A nanobody against a Micromonospora winged helix-turn-helix regulator

An arginine at the end of a helix was the most distinctive residue of the site on the target, a winged helix-turn-helix transcriptional regulator from Micromonospora. Both its charged side chain and its backbone were available to the binder, a 118-residue nanobody. All structures and outcomes reported here were computed with a structural model, and none was verified by experiment.

Target sequence: MGCCCRWQHLPDRRRRPARVAGGAPPARRVPHDLPHRAVTAAPASIEEISELLRTIAHPARIRILQQLTRADACVTELSSSLQLSASHVSHQLRHLRHARLVRRYRQQGRMHYALTSVPAVSLVLDVLKHCR

Starting nanobody: QVQLVESGGGLVQAGGSLRLSCAASGSSGSIFRMGWYRQAPGKQRDFLAVIYSSGTTDYADSVKGRFTISRDNAKNTAYLQMNSLKVEDTAVYYCAARFESYDGRMYWGQGTQVTVSS

Computed backbone of the complex, before any changes:
């Protein structure tokens, strides 16, 4: 219960099962999460693959990515589950966002993080299936 | 405007099967991921299964081999086939989806009750 995105019902939408579909809309405004991102199909170069592998070759980043595979999370949730400071988690999330593997959005006054839908995430999902 | 509607819940005997559906409506484009979660009385919500637009799936250890997630992209619908049900599977089951559009929000259904009797 320490995290708003893990309870089943609500933000002010969740006082009971009559939840609005999954997340409370609305305090969210676009100013920090404007981009519409088209999925690209371009083949990855050797350099792009090397940089992806370099980005994910960090245990803390792998653990963050594993949790985000199953559900979006805020920094507090990631900090608690990984037993890392909020600043450390934010630092790792910044690397993952720079690599376009993770994006952030605001919901109910909190910043949440999610996997993106860029083609590299498909490869990351396959890699993560080999973790225990 | 986007809504997720779960259906297919109900009462079933232990060892039986149910198939849950989660249909997305509204104008949001293609679904990037859909997942199933459940919450039993007095417990925290548990992850069960997820399917991505790539076709990649993942399952909680507690349901591997018994539950199968699938999707029908033409209908924007995900399914959870639940076999070999046990009394401990009794819970409210929720679906959640993220669309590939720029909003990127997670949308949640209202939940459907599954009750497994011995």
């Amino acid at each position: 219960m320490g995290c708003c995105c893990r309870w089943q019902h609500l933000p002010d939408r969740r006082r009971r099962p009559a939840r609005v579909a999954g997340g409370a809309p609305p305090a969210r405004r676009v100013p920090h999460d404007l981009p519409h991102r088209a999925v690209t199909a371009a083949p990855a170069s050797i350099e792009e693959i090397s940089e992806l592998l370099r980005t994910i070759a960090h245990p803390a980043r792998i653990r963050i990515l594993q949790q985000l595979t199953r559900a979006d999370a805020c920094v507090t949730e990631l900090s608690s589950s990984l037993q890392l400071s909020a600043s450390h988690v934010s630092h790792q999330l910044r690397h993952l966002r720079h690599a376009r593997l993770v994006r952030r959005y605001r919901q109910q006054g909190r910043m949440h993080y999610a996997l993106t839908s860029v083609p590299a995430v498909s490869l990351v999902l396959d890699v993560l299936k080999h973790c225990r | 405007q986007v809504q997720l509607v779960e259906s297919g819940g109900g009462l079933v005997q232990a060892g039986g099967s149910l198939r849950l559906s989660c249909a997305a409506s509204g104008s949001s484009g293609s679904i990037f991921r859909m997942g199933w979660y459940r919450q039993a009385p007095g417990k925290q919500r548990d992850f069960l299964a997820v399917i991505y637009s790539s076709g990649t799936t993942d399952y909680a250890d507690s349901v591997k081999g018994r539950f199968t997630i699938s999707r029908d992209n033409a209908k924007n619908t995900a399914y959870l086939q639940m076999n070999s049900l046990k009394v401990e599977d009794t819970a409210v089951y929720y679906c959640a989806a993220r669309f590939e559009s720029y909003d990127g929000r997670m949308y949640w259904g209202q939940g459907t009750q599954v009750t497994v009797s011995s």

Residues were numbered sequentially along each chain, without an antibody numbering scheme. In the starting model, that arginine, target R70, was met by binder Y37, F47, D58 and Y59. Each round introduced mutations into the parent sequence, meaning the best design up to that point, and was judged against it.

Round 1. Y52S/D58W changed two CDR2 residues. Y52 had hydrogen-bonded to the backbone of target T69 and rested against T69, L115 and L125, while D58 had formed a salt bridge with R70. The pair was disfavored by the calculation, and no reliable binding mode emerged. Serine lacks the ring and reach of tyrosine, and tryptophan cannot balance an arginine's charge, so either mutation could have been responsible.

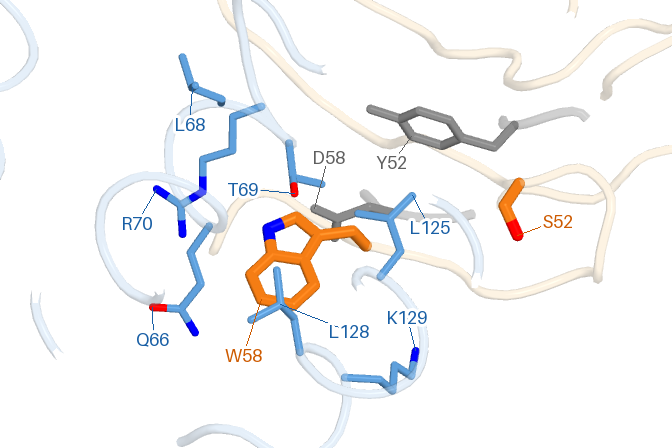
The Y52S/D58W sites near target T69, R70 and L125, with old side chains in gray, new ones in orange and target residues in blue. Only one of the repeated predictions is pictured each time, with dashes for its possible hydrogen bonds; some don't hold up in repeat predictions, and the text doesn't count them.

Round 2. F32V/G104Y replaced a CDR1 phenylalanine that lay against target T116 and S117, and a CDR3 glycine whose backbone hydrogen-bonded to target R103. The calculation strongly disfavored this variant and could not place it with confidence. Valine may have covered too little of the target loop, or tyrosine may have crowded the approach to R103.

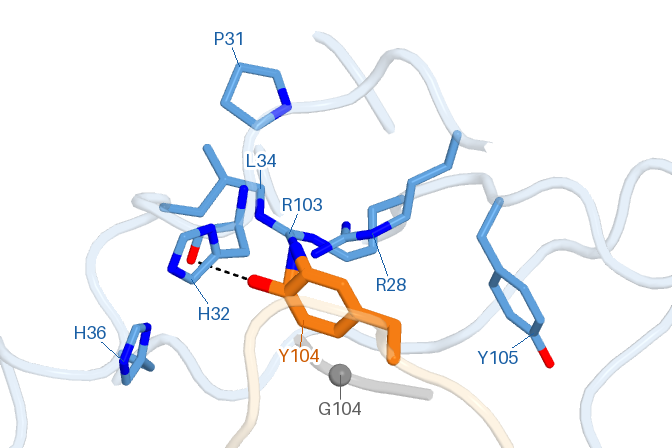
G104Y, shown with target residues including H36, R103 and Y105.

Round 3. Y52F/R98E removed the hydroxyl of Y52, the residue bonded to the target T69 backbone, and reversed the charge of CDR3 R98, which had paired with target D72 while lying near target R103. The result was strongly disfavored, with no dependable pose. A missing hydrogen bond and an acid facing D72 were both plausible causes, but were not tested separately.

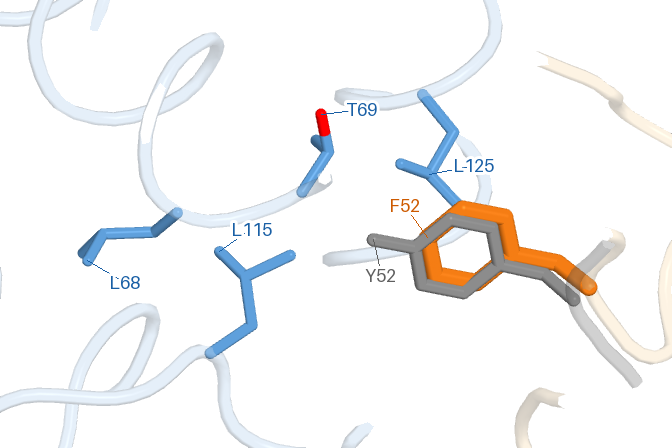
Y52F beside target L68, T69, L115 and L125.

Round 4. Y107R altered a CDR3 residue that had no consistent contact with the target. It was favored by the calculation and entered the parent sequence. R107 made no lasting contact either, but the pose moved, bringing binder R105 against target Y105 and binder M106 against target A71 and D72. Binder F32 left target T116, Y52 left L115, and the bridge from R98 to D72 opened. The benefit was presumably indirect, perhaps through a reseating of CDR3.

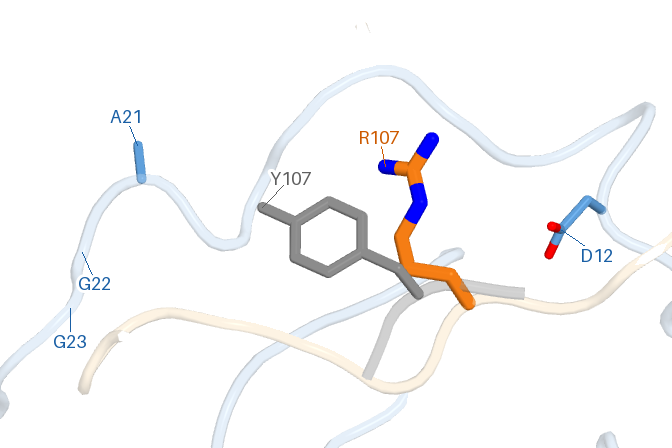
Y107R with target D12, A21, G22 and G23.

Round 5. D103W put a large aromatic residue in place of a CDR3 aspartate that only grazed target G23 and R103. The calculation strongly disfavored it. The pose shifted, and the tryptophan did no more than brush R103. These contacts did not explain so large an effect, although the acid may have helped to offset nearby positive charge.

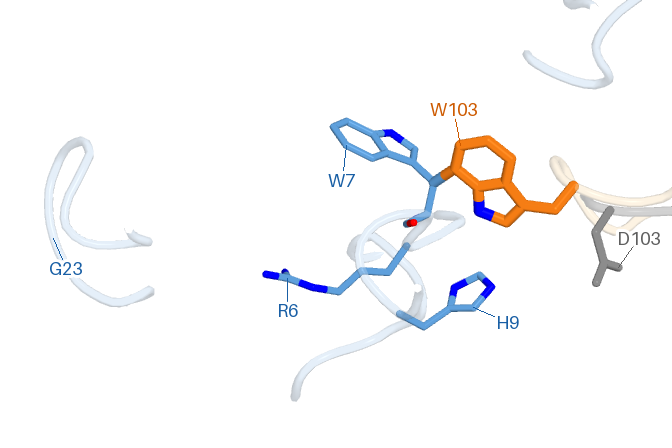
D103W with target R6, W7, H9 and G23.

Round 6. S54N/G104S changed a CDR2 serine with no regular target partner and the glycine whose backbone bonded to target R103. This combination was favored, and both mutations were carried forward. N54 lay against target V118 and hydrogen-bonded to S122, while S104 kept the backbone bond to R103 and added a side-chain bond. In the adjusted pose, binder F32 reached target V118, Y52 traded L125 for V121, R98 rejoined D72, and T56 lost its packing against K129. Small polar groups appeared to suit both places, though neither mutation could be credited alone.

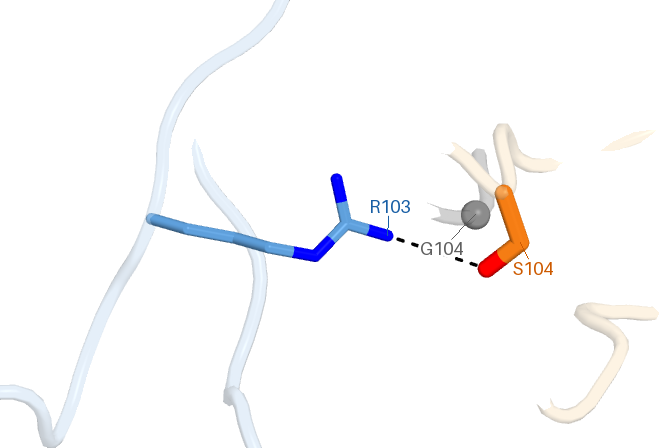
G104S next to target R103.

Round 7. S53F/S104L enlarged two serines, one in CDR2 at the fringe of target V118 and the other hydrogen-bonded to target R103. The variant was strongly disfavored by the calculation. F53 pressed against target S122, and L104 touched R103 without the former hydrogen bonds. The binder also slid from V118 and V121 toward L125 and K129. Hydrophobic bulk was probably a poor replacement for polar bonding, although the two mutations could not be disentangled.

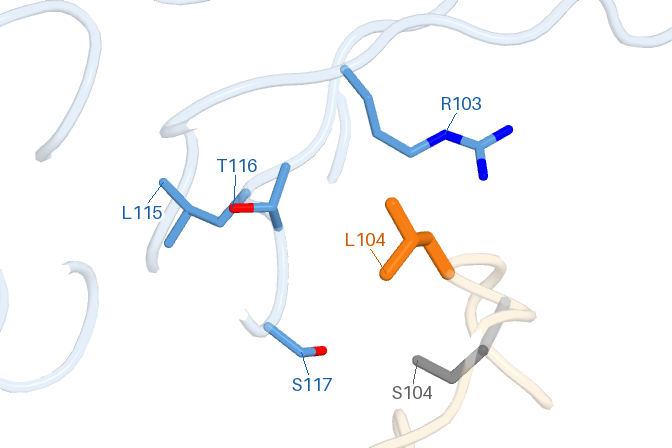
S104L with target R103, L115, T116 and S117, the old binder superimposed on the new pose.

Round 8. D58S/R105Q neutralized the salt-bridge partner of target R70 and a CDR3 arginine that lay on target Y105 and bonded to the backbone of target R106. The calculation disfavored the pair. S58 found no stable partner, whereas Q105 stayed on Y105 and also touched target V20. The pose shifted much as in round 7, and binder E100 gained a backbone bond to target S117. The lost salt bridge was a likely cost, but the lost bond to R106 may also have mattered.

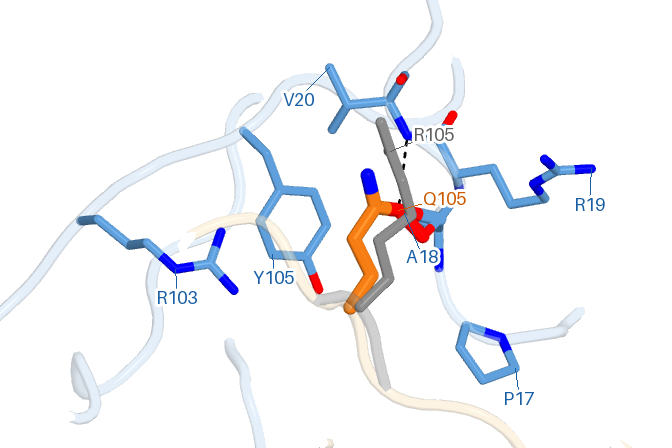
R105Q near target V20, R103 and Y105, with the old binder overlaid on the new pose.

Round 9. Y102W exchanged one aromatic residue for another at a CDR3 position in marginal contact with target R103. It was neither favored nor disfavored, and the parent sequence retained tyrosine. W102 remained just as peripheral, which suggested that the larger ring had little to engage.

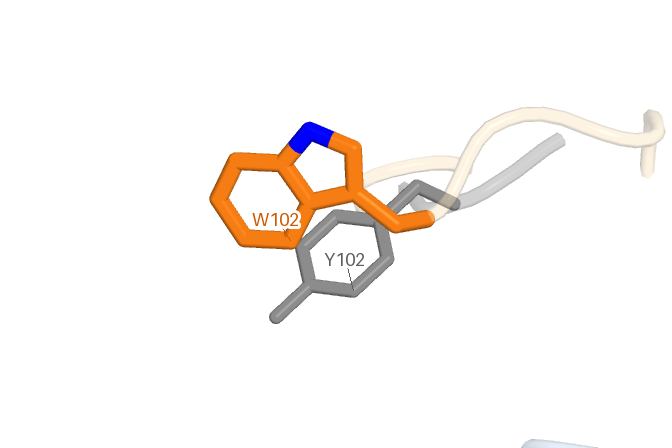
Y102W, with no target residue near enough to be drawn.

Round 10. R33K shortened a CDR1 side chain that had hydrogen-bonded to the backbone of target L68 and formed a salt bridge with D72. Although it preserved the charge, the mutation was strongly disfavored. The pose changed, and K33 only skimmed L68 and T69. The broad guanidinium group of arginine could apparently serve the backbone and the acid at once, as the single amine of lysine could not.

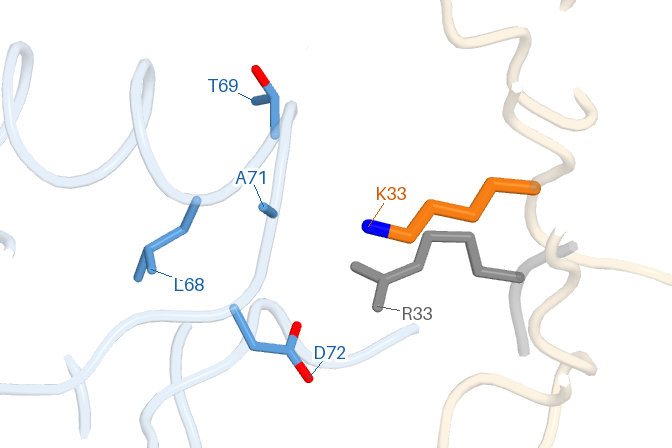
R33K facing target L68, T69, A71 and D72.

Round 11. V50F/S104D changed a CDR2 valine in light contact with target T69 and the serine bonded to target R103. The calculation strongly disfavored the combination and gave no trustworthy pose. An aspartate might have been expected to complement R103, but any such benefit went unseen. Phenylalanine may have crowded T69, or the acid may have disturbed CDR3.

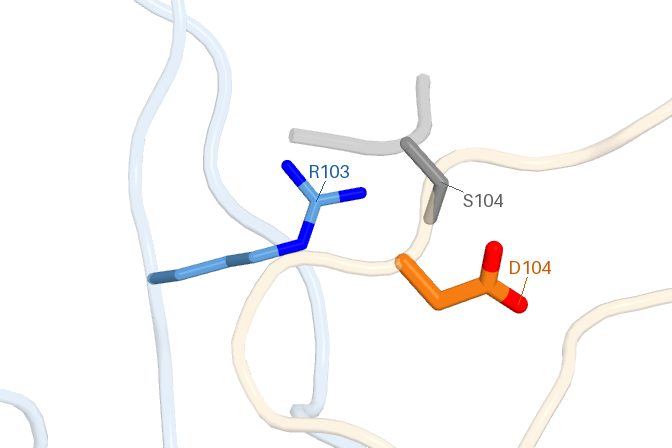
S104D beside target R103.

Round 12. R33T placed a short, neutral residue where arginine had linked the target L68 backbone and D72. This mutation was strongly disfavored by the calculation. T33 made no sustained contact, and the binder moved off target V118 and V121. New interactions of binder Y52 with target L125, binder D103 with target R103 and binder M106 with target D72 did not compensate. Together with round 10, this implied a need for the length and bonding geometry of arginine.

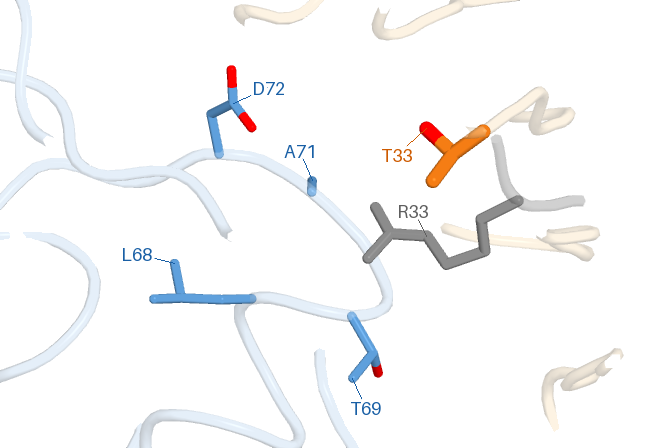
R33T facing target L68, T69, A71 and D72.

Round 13. Y52N/S53L replaced the tyrosine, which then bonded to the target T69 backbone and lay against T69 and V121, together with the serine bordering V118. The calculation came out strongly against the pair, and the binding mode was left unresolved. Asparagine was probably too short to stand in for tyrosine, though added bulk at position 53 may have contributed.

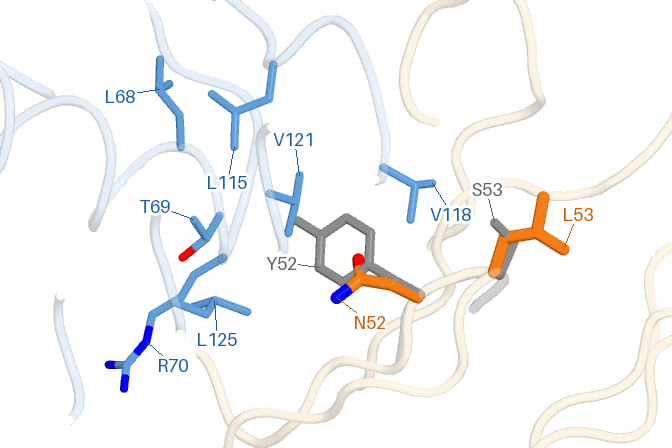
Y52N/S53L near target T69, V118, V121 and L125, with the variant placed on the earlier design's pose.

Round 14. R98N removed an arginine that formed a salt bridge with target D72 and bonded to the L115 backbone, but also sat close to the positive charge of target R103. The calculation favored the mutation, which joined the parent sequence. N98 hydrogen-bonded to D72, and binder R33 gained a bond to the target T69 backbone and contact with A71. A neutral amide probably relieved repulsion from R103 while still satisfying D72. Binder Y52 returned to target L125, and the packing against V118 and V121 disappeared, suggesting that it had been dispensable.

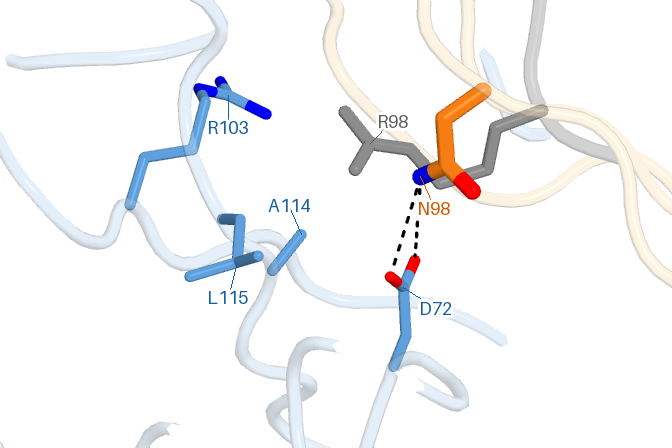
R98N among target D72, R103, A114 and L115.

Round 15. Y52R was the sole mutation, at the tyrosine that bonded to the target T69 backbone and rested on T69 and L125. It was strongly disfavored. R52 kept the hydrogen bond but lost the packing. As the pose shifted, binder Y102 lost a backbone bond to target R103 and binder M106 gained one to target Y105. Hydrogen bonding alone therefore seemed insufficient, and the aromatic ring was probably needed against this largely nonpolar surface.

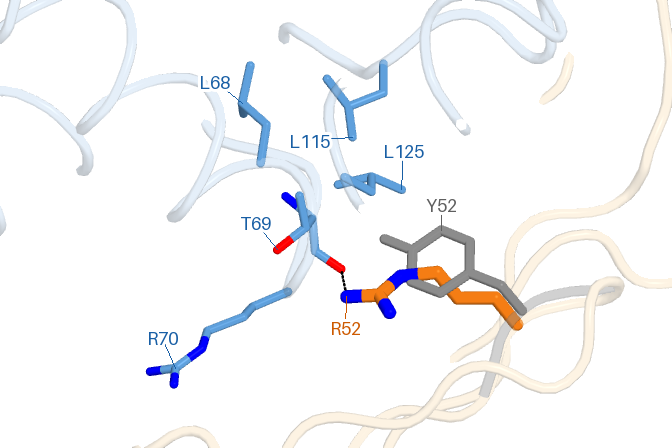
Y52R near target L68, T69, R70, L115 and L125.

Round 16. N54D introduced a negative charge at a residue that by then only lightly touched target S122 and L125. The mutation was disfavored by the calculation. D54 lay near target D126, and repulsion between the two acids was the likely reason.

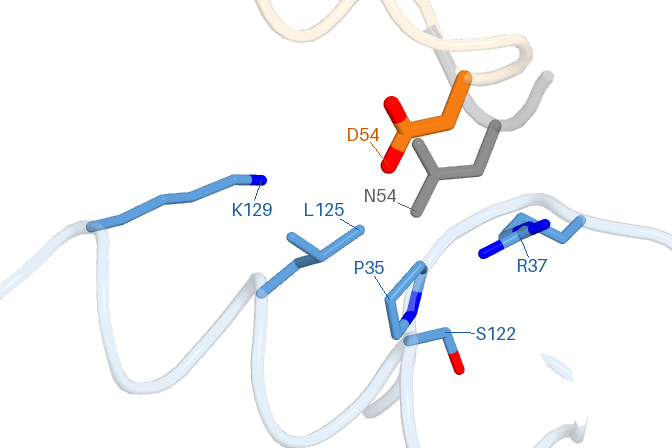
N54D with target residues including S122, L125 and K129.

The best design was that of round 14, carrying S54N/R98N/G104S/Y107R. It was strongly favored over the starting nanobody, and its interface was predicted with confidence.

Final nanobody: QVQLVESGGGLVQAGGSLRLSCAASGSSGSIFRMGWYRQAPGKQRDFLAVIYSNGTTDYADSVKGRFTISRDNAKNTAYLQMNSLKVEDTAVYYCAANFESYDSRMRWGQGTQVTVSS

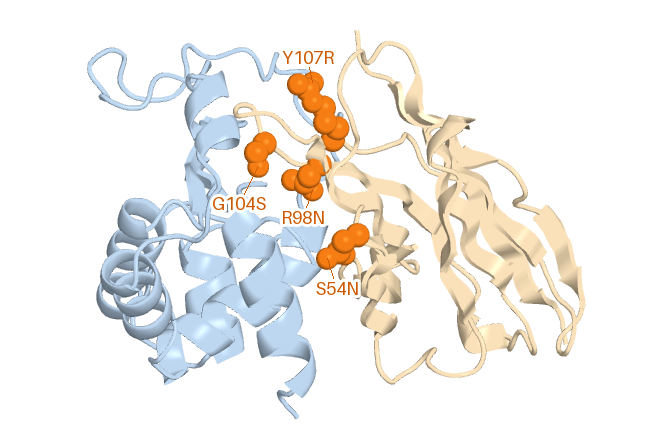
The final complex, with the target in pale blue, the binder in pale orange and the side chains that differ from the start as orange spheres.

Overall, the predictions favored a binder centered on target residues L68 to D72. The clearest preferences were arginine at binder position 33, bonding to the L68 and T69 backbone and to D72, and tyrosine at 52, combining a hydrogen bond with packing against T69 and L125. At 98, a neutral hydrogen-bond donor suited the space between D72 and target R103 better than arginine did. Binder D58 complemented target R70, although it was never mutated alone. In the final model, binder Y37, F47 and Y59 also held R70, Y37, R45 and W108 surrounded target W7, F32 covered target T116 and S117, and M106 lay on target A71 and D72.

At the margins, the predictions favored small, neutral polar residues at binder positions 54 and 104, taken together, and arginine at 107, though none of these was a firm contact in the final model. They argued against replacing R33 or Y52, placing an acid near target D126, or putting tryptophan at binder position 103. Bulky residues at 50, 53 and 104 also appeared in disfavored variants, but only alongside other mutations.